Client: Which part of the target, a thioesterase domain-containing protein, does this nanobody cover?

Consultant: A patch near the N-terminus, where short helices and loops lead into a strand. All structures and outcomes here are model predictions, and none is an experimental measurement.

Client: The target sequence is: MSSPKFSQAAEQLMQLRGLGPLAEKMGIQILELSAERAVATMPVEGNTQPLGVLHGGAHVVLGESLGSFAANVWAHPDKFAVGIEVNASHSKSVTSGTVTAVCTALNLGKTLATHEIVISDESGRRLSTVRITNFLKEKKS

The starting nanobody, numbered sequentially along its chain, is: QVQLVESGGGLVQAEGSLRLSCLVSGDVSFTGSVGWYRQAPGKQREFVARIESDGIIEYADSVRGRFTISKDNSKKTLYLQMGSLQPEDTAVYYCRLYWFLEYWGQGTQVTVSS

Take Y98K with E102L, both in CDR3. Binder Tyr98 lies against target Leu19, Ala23, Glu24 and Ile28 and hydrogen-bonds to the Ile28 backbone, while Glu102 grazes target Gln29. How does this variant compare?

Consultant: It probably falls far short of the starting design, and no reliable pose emerges. Lysine could pair with Glu24, but may be a poor substitute for a ring on this partly nonpolar surface. The edits cannot be judged separately.

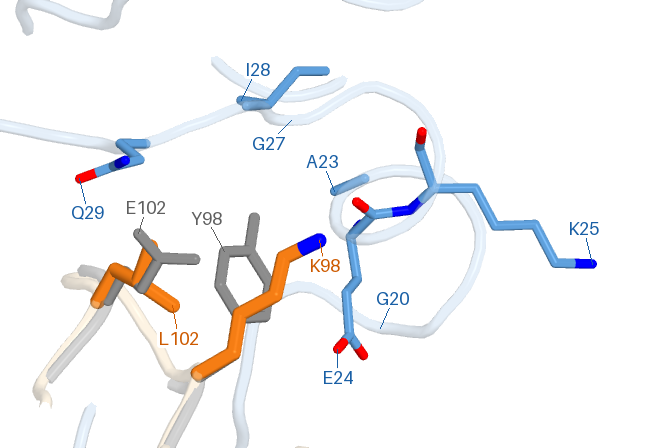
Y98K and E102L overlaid on the earlier pose near target Glu24, Ile28 and Gln29, with old side chains gray, new ones orange and target residues blue. These views use one predicted model apiece and draw its polar contacts as dashes; the discussion ignores those that don't recur across predictions.

Client: Would S53W, W99Y and F100Q help? Binder Ser53 skims target Gly20 and Pro21. Trp99 rests on Met14 and Gln15 and hydrogen-bonds to the nearby backbone. Phe100 contacts Met14, Arg17, Gly18, Leu19, Ile30 and Phe69.

Consultant: No, they should hinder engagement severely, leaving the binder without a dependable placement. Phe100 occupies a largely hydrophobic pocket, so polar glutamine is a likely culprit, though either other edit could contribute.

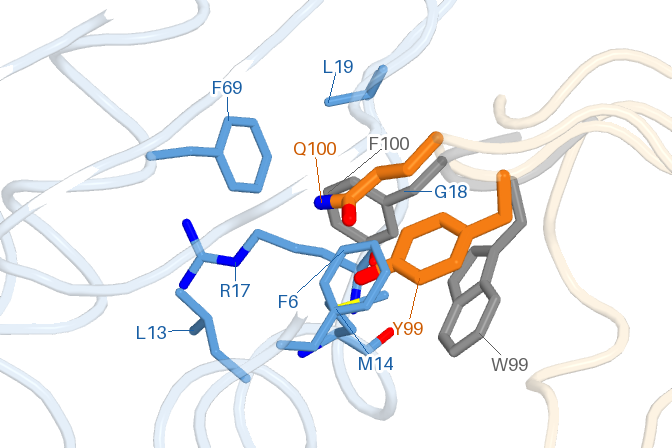
W99Y and F100Q overlaid on the earlier pose, by target Met14, Leu19 and Phe69.

Client: Is the variant with L101V and E102D a better binder? Binder Leu101 leans on target Gln29, which Glu102 only brushes.

Consultant: Yes, it is predicted to be better, and both edits carry forward. Val101 still touches Gln29, and Asp102 now sits against it, hydrogen-bonding through both backbone and side chain. A closer fit to this strand may outweigh a few contacts lost elsewhere.

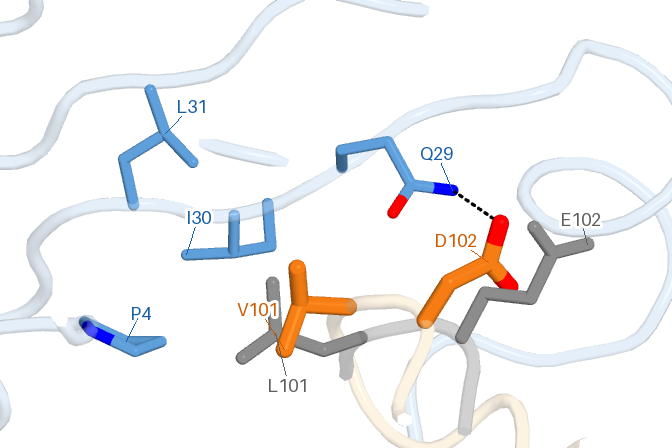
L101V and E102D beside target Gln29, Ile30 and Leu31.

Client: Evaluate S29V, Y98H and D102I. Binder Ser29 touches target Gln15, Tyr98 meets Glu24 and Ile28, and Asp102 has those bonds to Gln29.

Consultant: This probably outperforms the best design so far, and replaces it. Val29 stays on Gln15. His98 contacts Glu24 and Gly27 and retains the bond to the Ile28 backbone. Ile102 keeps the packing and backbone bond with Gln29, suggesting that a charge is unnecessary there. Target Glu24 exchanges its bonds with binder Ser33 and Arg96 for one with Ser53. No single edit can take the credit.

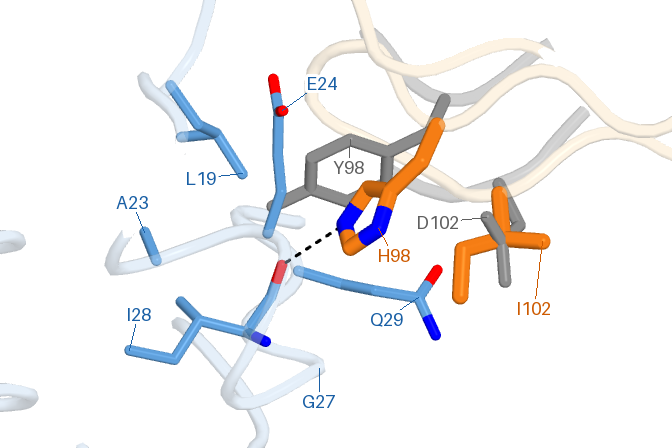
Y98H and D102I alongside target Glu24, Gly27, Ile28 and Gln29.

Client: Would you expect S33G, H98L and F100Y to help? Binder Ser33 is just within reach of target Glu24, His98 lies on Glu24 and Gly27, and Phe100 fills its pocket.

Consultant: No, engagement should suffer badly, and the predicted pose is uncertain. Tyrosine may force a hydroxyl into nonpolar surroundings, while leucine lacks histidine's flat ring and polar atoms. Either could matter, as could the added flexibility of glycine.

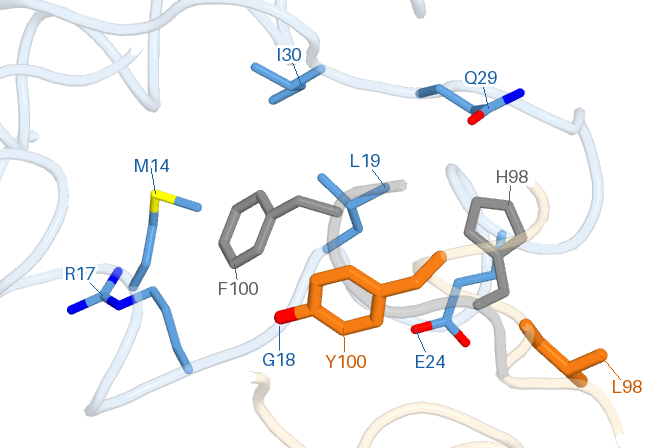
H98L and F100Y overlaid on the earlier pose, near target Met14, Leu19, Glu24 and Ile30.

Client: Do H98Y and I102E make a better binder? His98 bonds to the target's Ile28 backbone, and Ile102 holds Gln29 through packing and a backbone bond.

Consultant: No, a much poorer one is predicted. Tyr98 touches Leu19 and Glu24 and keeps the backbone bond, but Glu102 hardly reaches Gln29. Binder Arg96 regains its salt bridge with Glu24, which evidently does not compensate. The looser hold on the strand is a plausible cause.

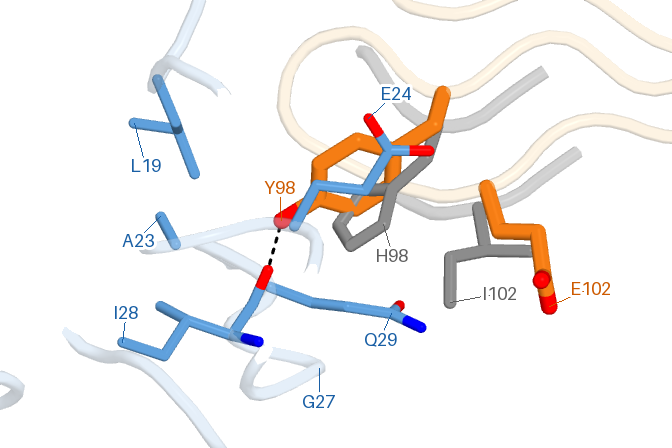
H98Y and I102E near target Leu19, Glu24, Ile28 and Gln29.

Client: How do V34M and W99F compare with the best design so far? Binder Val34 has no consistent target contact, and Trp99 rests on target Met14.

Consultant: They probably outperform it, and both are kept. Phe99 contacts Gly18 as well as Met14, so a smaller nonpolar ring may fit more closely against this loop. Met34 makes no lasting contact, but could act indirectly, since neighboring Ser33 gains a backbone bond to target Glu24.

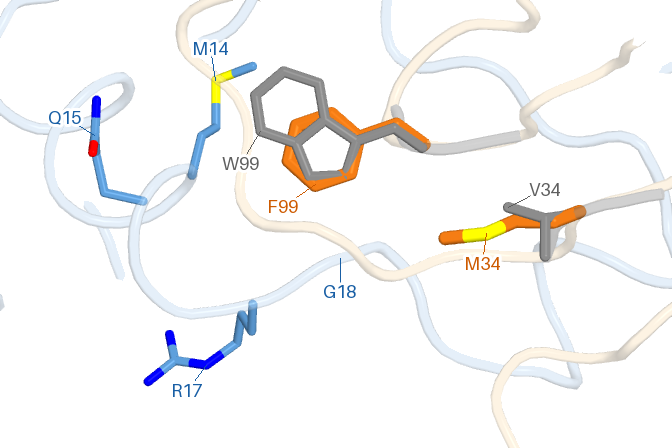
W99F and V34M, with target Met14, Gln15, Arg17 and Gly18.

Client: Would H98Y, F99Y and I102E aid engagement? Binder His98 covers target Glu24 and Gly27, Phe99 covers Met14 and Gly18, and Ile102 lies along Gln29.

Consultant: No, they should hinder it greatly, and no trustworthy pose results. H98Y and I102E already fare badly as a pair, so this says little about the extra hydroxyl at position 99.

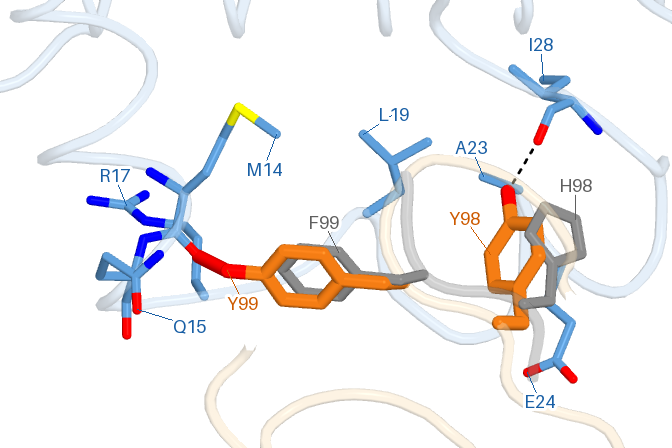
H98Y and F99Y near target Met14, Leu19, Glu24 and Ile28.

Client: Is the version with V29I and E52Q a better binder? In CDR1, Val29 contacts target Gln15 and Arg17. In CDR2, Glu52 grazes target Lys25.

Consultant: Yes, it is expected to be better, and becomes the best design so far. Ile29 adds Leu16 to its contacts, while Gln52 remains marginal. Isoleucine's extra carbon plausibly covers more of this helix end, though the two effects are not separated.

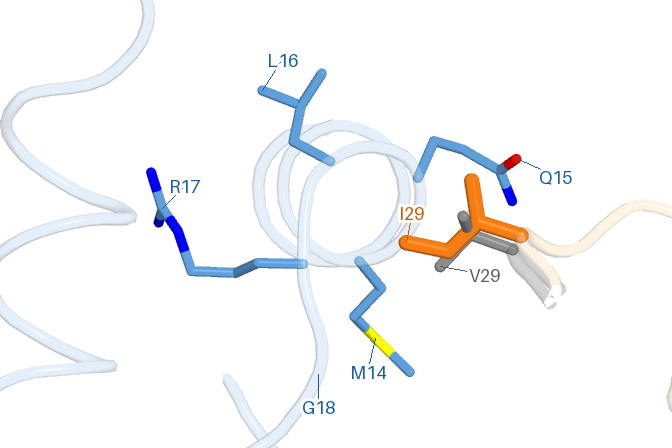
V29I beside target Gln15, Leu16 and Arg17.

Client: Assess S53L with F100I. Binder Ser53 hydrogen-bonds to target Glu24. Phe100 sits in its pocket and pairs backbone to backbone with Ile30.

Consultant: It probably underperforms by a wide margin, with no convincing pose. Leucine cannot make serine's side-chain bond, and branched isoleucine may fail to fill a space suited to a flat ring. Hydrophobicity alone may be insufficient at position 100.

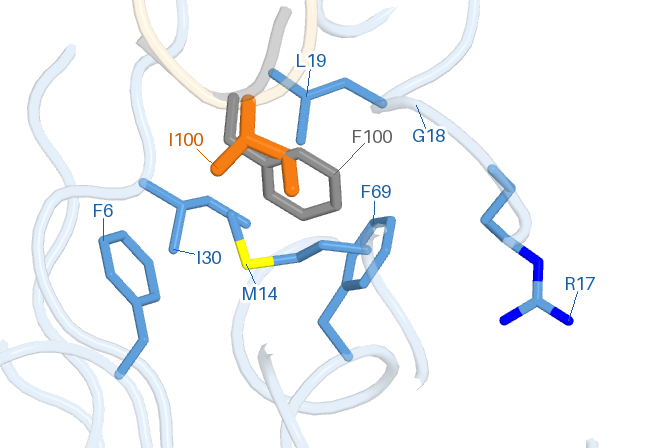
F100I overlaid on the earlier pose, among target Met14, Leu19, Ile30 and Phe69.

Client: Should I29S, H98Y and V101R help? Binder Ile29 spans target Gln15 to Arg17, His98 contacts Glu24 and Gly27, and Val101 now rests on Leu31.

Consultant: No, they should weaken engagement considerably. Ser29 retains only a glancing touch on Gln15. Tyr98 bonds to the Ala23 and Ile28 backbones, and Arg101 reaches Gln29 and Leu31, but binder Ser53 and Asp54 lose their holds on Glu24 and Pro21. Reduced packing by CDR1 and CDR2 may outweigh the CDR3 gains.

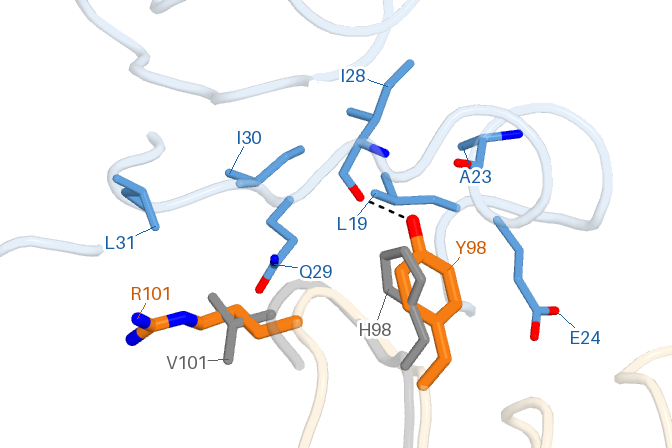
H98Y and V101R near target Ala23, Ile28, Gln29 and Leu31.

Client: Do V28I and Q52E give a better binder? Binder Val28 only skims target Gln15, as Gln52 does Lys25.

Consultant: No, the two designs are predicted to be on par, so neither edit is kept. Ile28 stays peripheral. Glu52 puts a negative charge near target Glu24, while binder Asp54 gains a salt bridge with Lys25, and these may offset each other. The tie also hints that V29I mattered more than E52Q earlier.

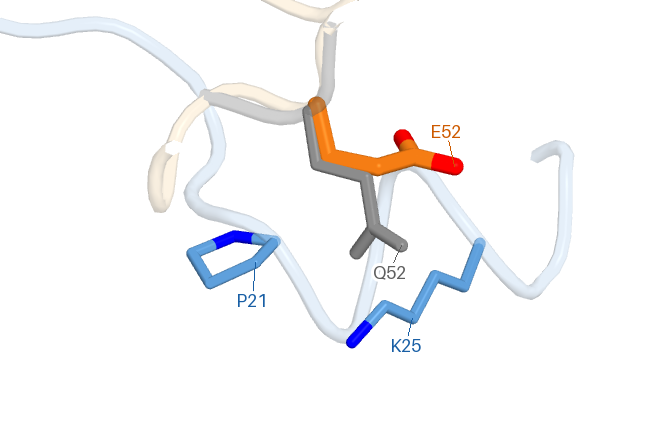
Q52E near target Pro21 and Lys25.

Client: Evaluate I29V with E58D. Binder Ile29 contacts target Gln15, Leu16 and Arg17, whereas Glu58 has no regular partner on the target.

Consultant: It probably underperforms the best design so far. Val29 keeps only Gln15, and binder Val101 slips off Leu31. Since Asp58 also makes no steady contact, the shorter side chain at position 29 is the likelier cause.

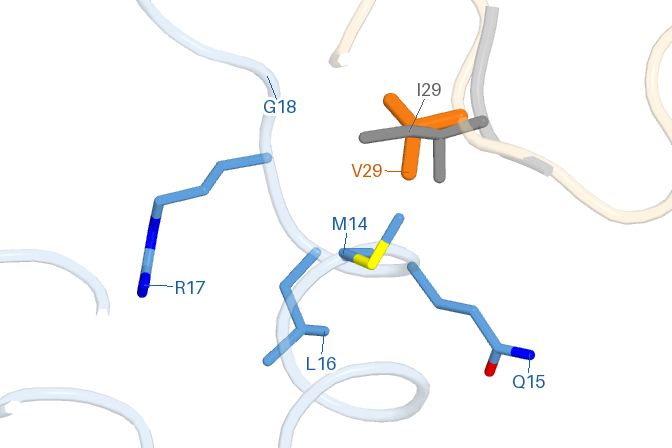
I29V next to target Gln15, Leu16 and Arg17.

Client: Would T31H, G32Y and D54V help? Binder Thr31 and Gly32 lightly touch target Gly18 and Glu24, respectively, and Asp54 rests on Pro21.

Consultant: No, they should hinder engagement substantially. His31 reaches Arg17, Tyr32 still only grazes Glu24, Val54 stays on Pro21, and Val101 loses Leu31. These contacts do not explain so large a drop. Replacing glycine might strain CDR1, but that is conjecture.

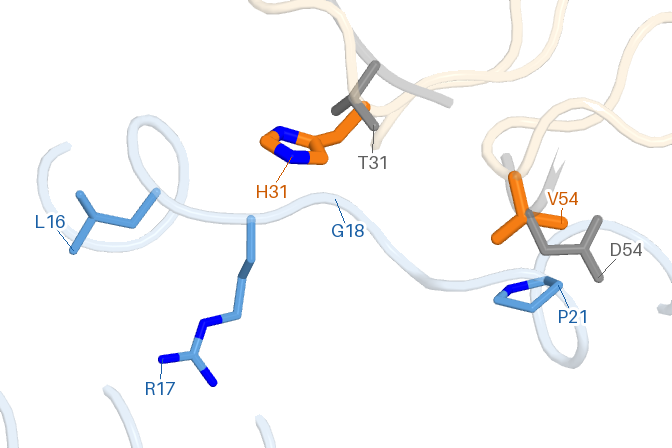
T31H and D54V by target Arg17, Gly18 and Pro21.

Client: Is a variant with D27Y, S33R and F100Q a better binder? Binder Asp27 makes a backbone bond to target Gln15, Ser33 sits against Glu24, and Phe100 occupies the pocket.

Consultant: No, it is predicted to be far poorer, with no settled pose. Glutamine again probably leaves the hydrophobic pocket unsatisfied, and the two bulkier CDR1 residues could add crowding.

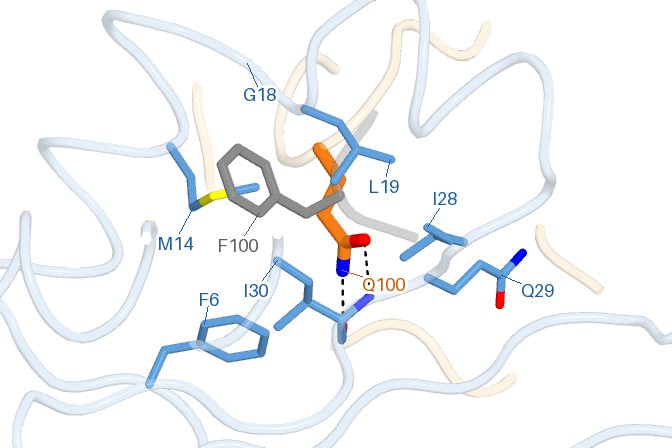
F100Q near target Met14, Leu19 and Ile30.

Client: Which design comes out best overall?

Consultant: The one carrying S29I, V34M, E52Q, Y98H, W99F, L101V and E102I. It is predicted to bind far better than the start, with a confidently modelled interface.

Its sequence is: QVQLVESGGGLVQAEGSLRLSCLVSGDVIFTGSMGWYRQAPGKQREFVARIQSDGIIEYADSVRGRFTISKDNSKKTLYLQMGSLQPEDTAVYYCRLHFFVIYWGQGTQVTVSS

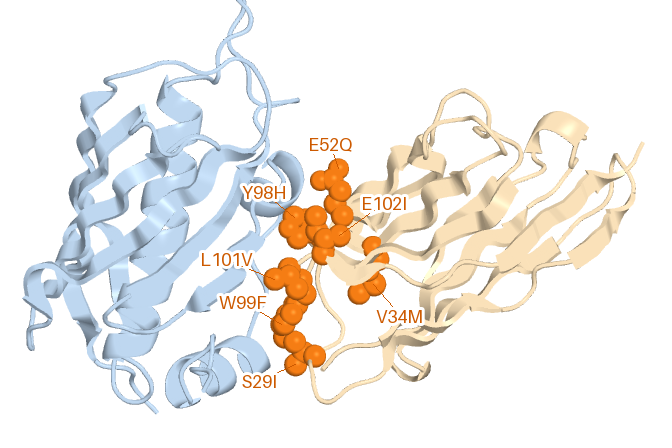
The final complex, with the target pale blue, the binder pale orange and side chains that differ from the start shown as orange spheres.

Client: What does this target want from a binder?

Consultant: The predictions favor an interface centered on CDR3, with binder Phe100 nestled among target Met14, Leu19, Ile30 and Phe69. They favor compact rings beside it, His98 by Glu24 and Phe99 on Met14 and Gly18. Branched nonpolar Val101 and Ile102 suit Leu31 and Gln29, while hydrogen bonds secure the target strand at Ile28, Gln29 and Ile30. Outside CDR3, they favor isoleucine at position 29 to cover Gln15 through Arg17, and retain small, polar Ser53 as a partner for Glu24.

They argue against shortening Ile29, returning to Tyr98 or Glu102, or pursuing a salt bridge to Glu24 at the expense of packing. Above all, they argue against replacing Phe100, since every variant that does so loses its pose. Each of these edits comes with others, so the evidence lies in the recurring patterns.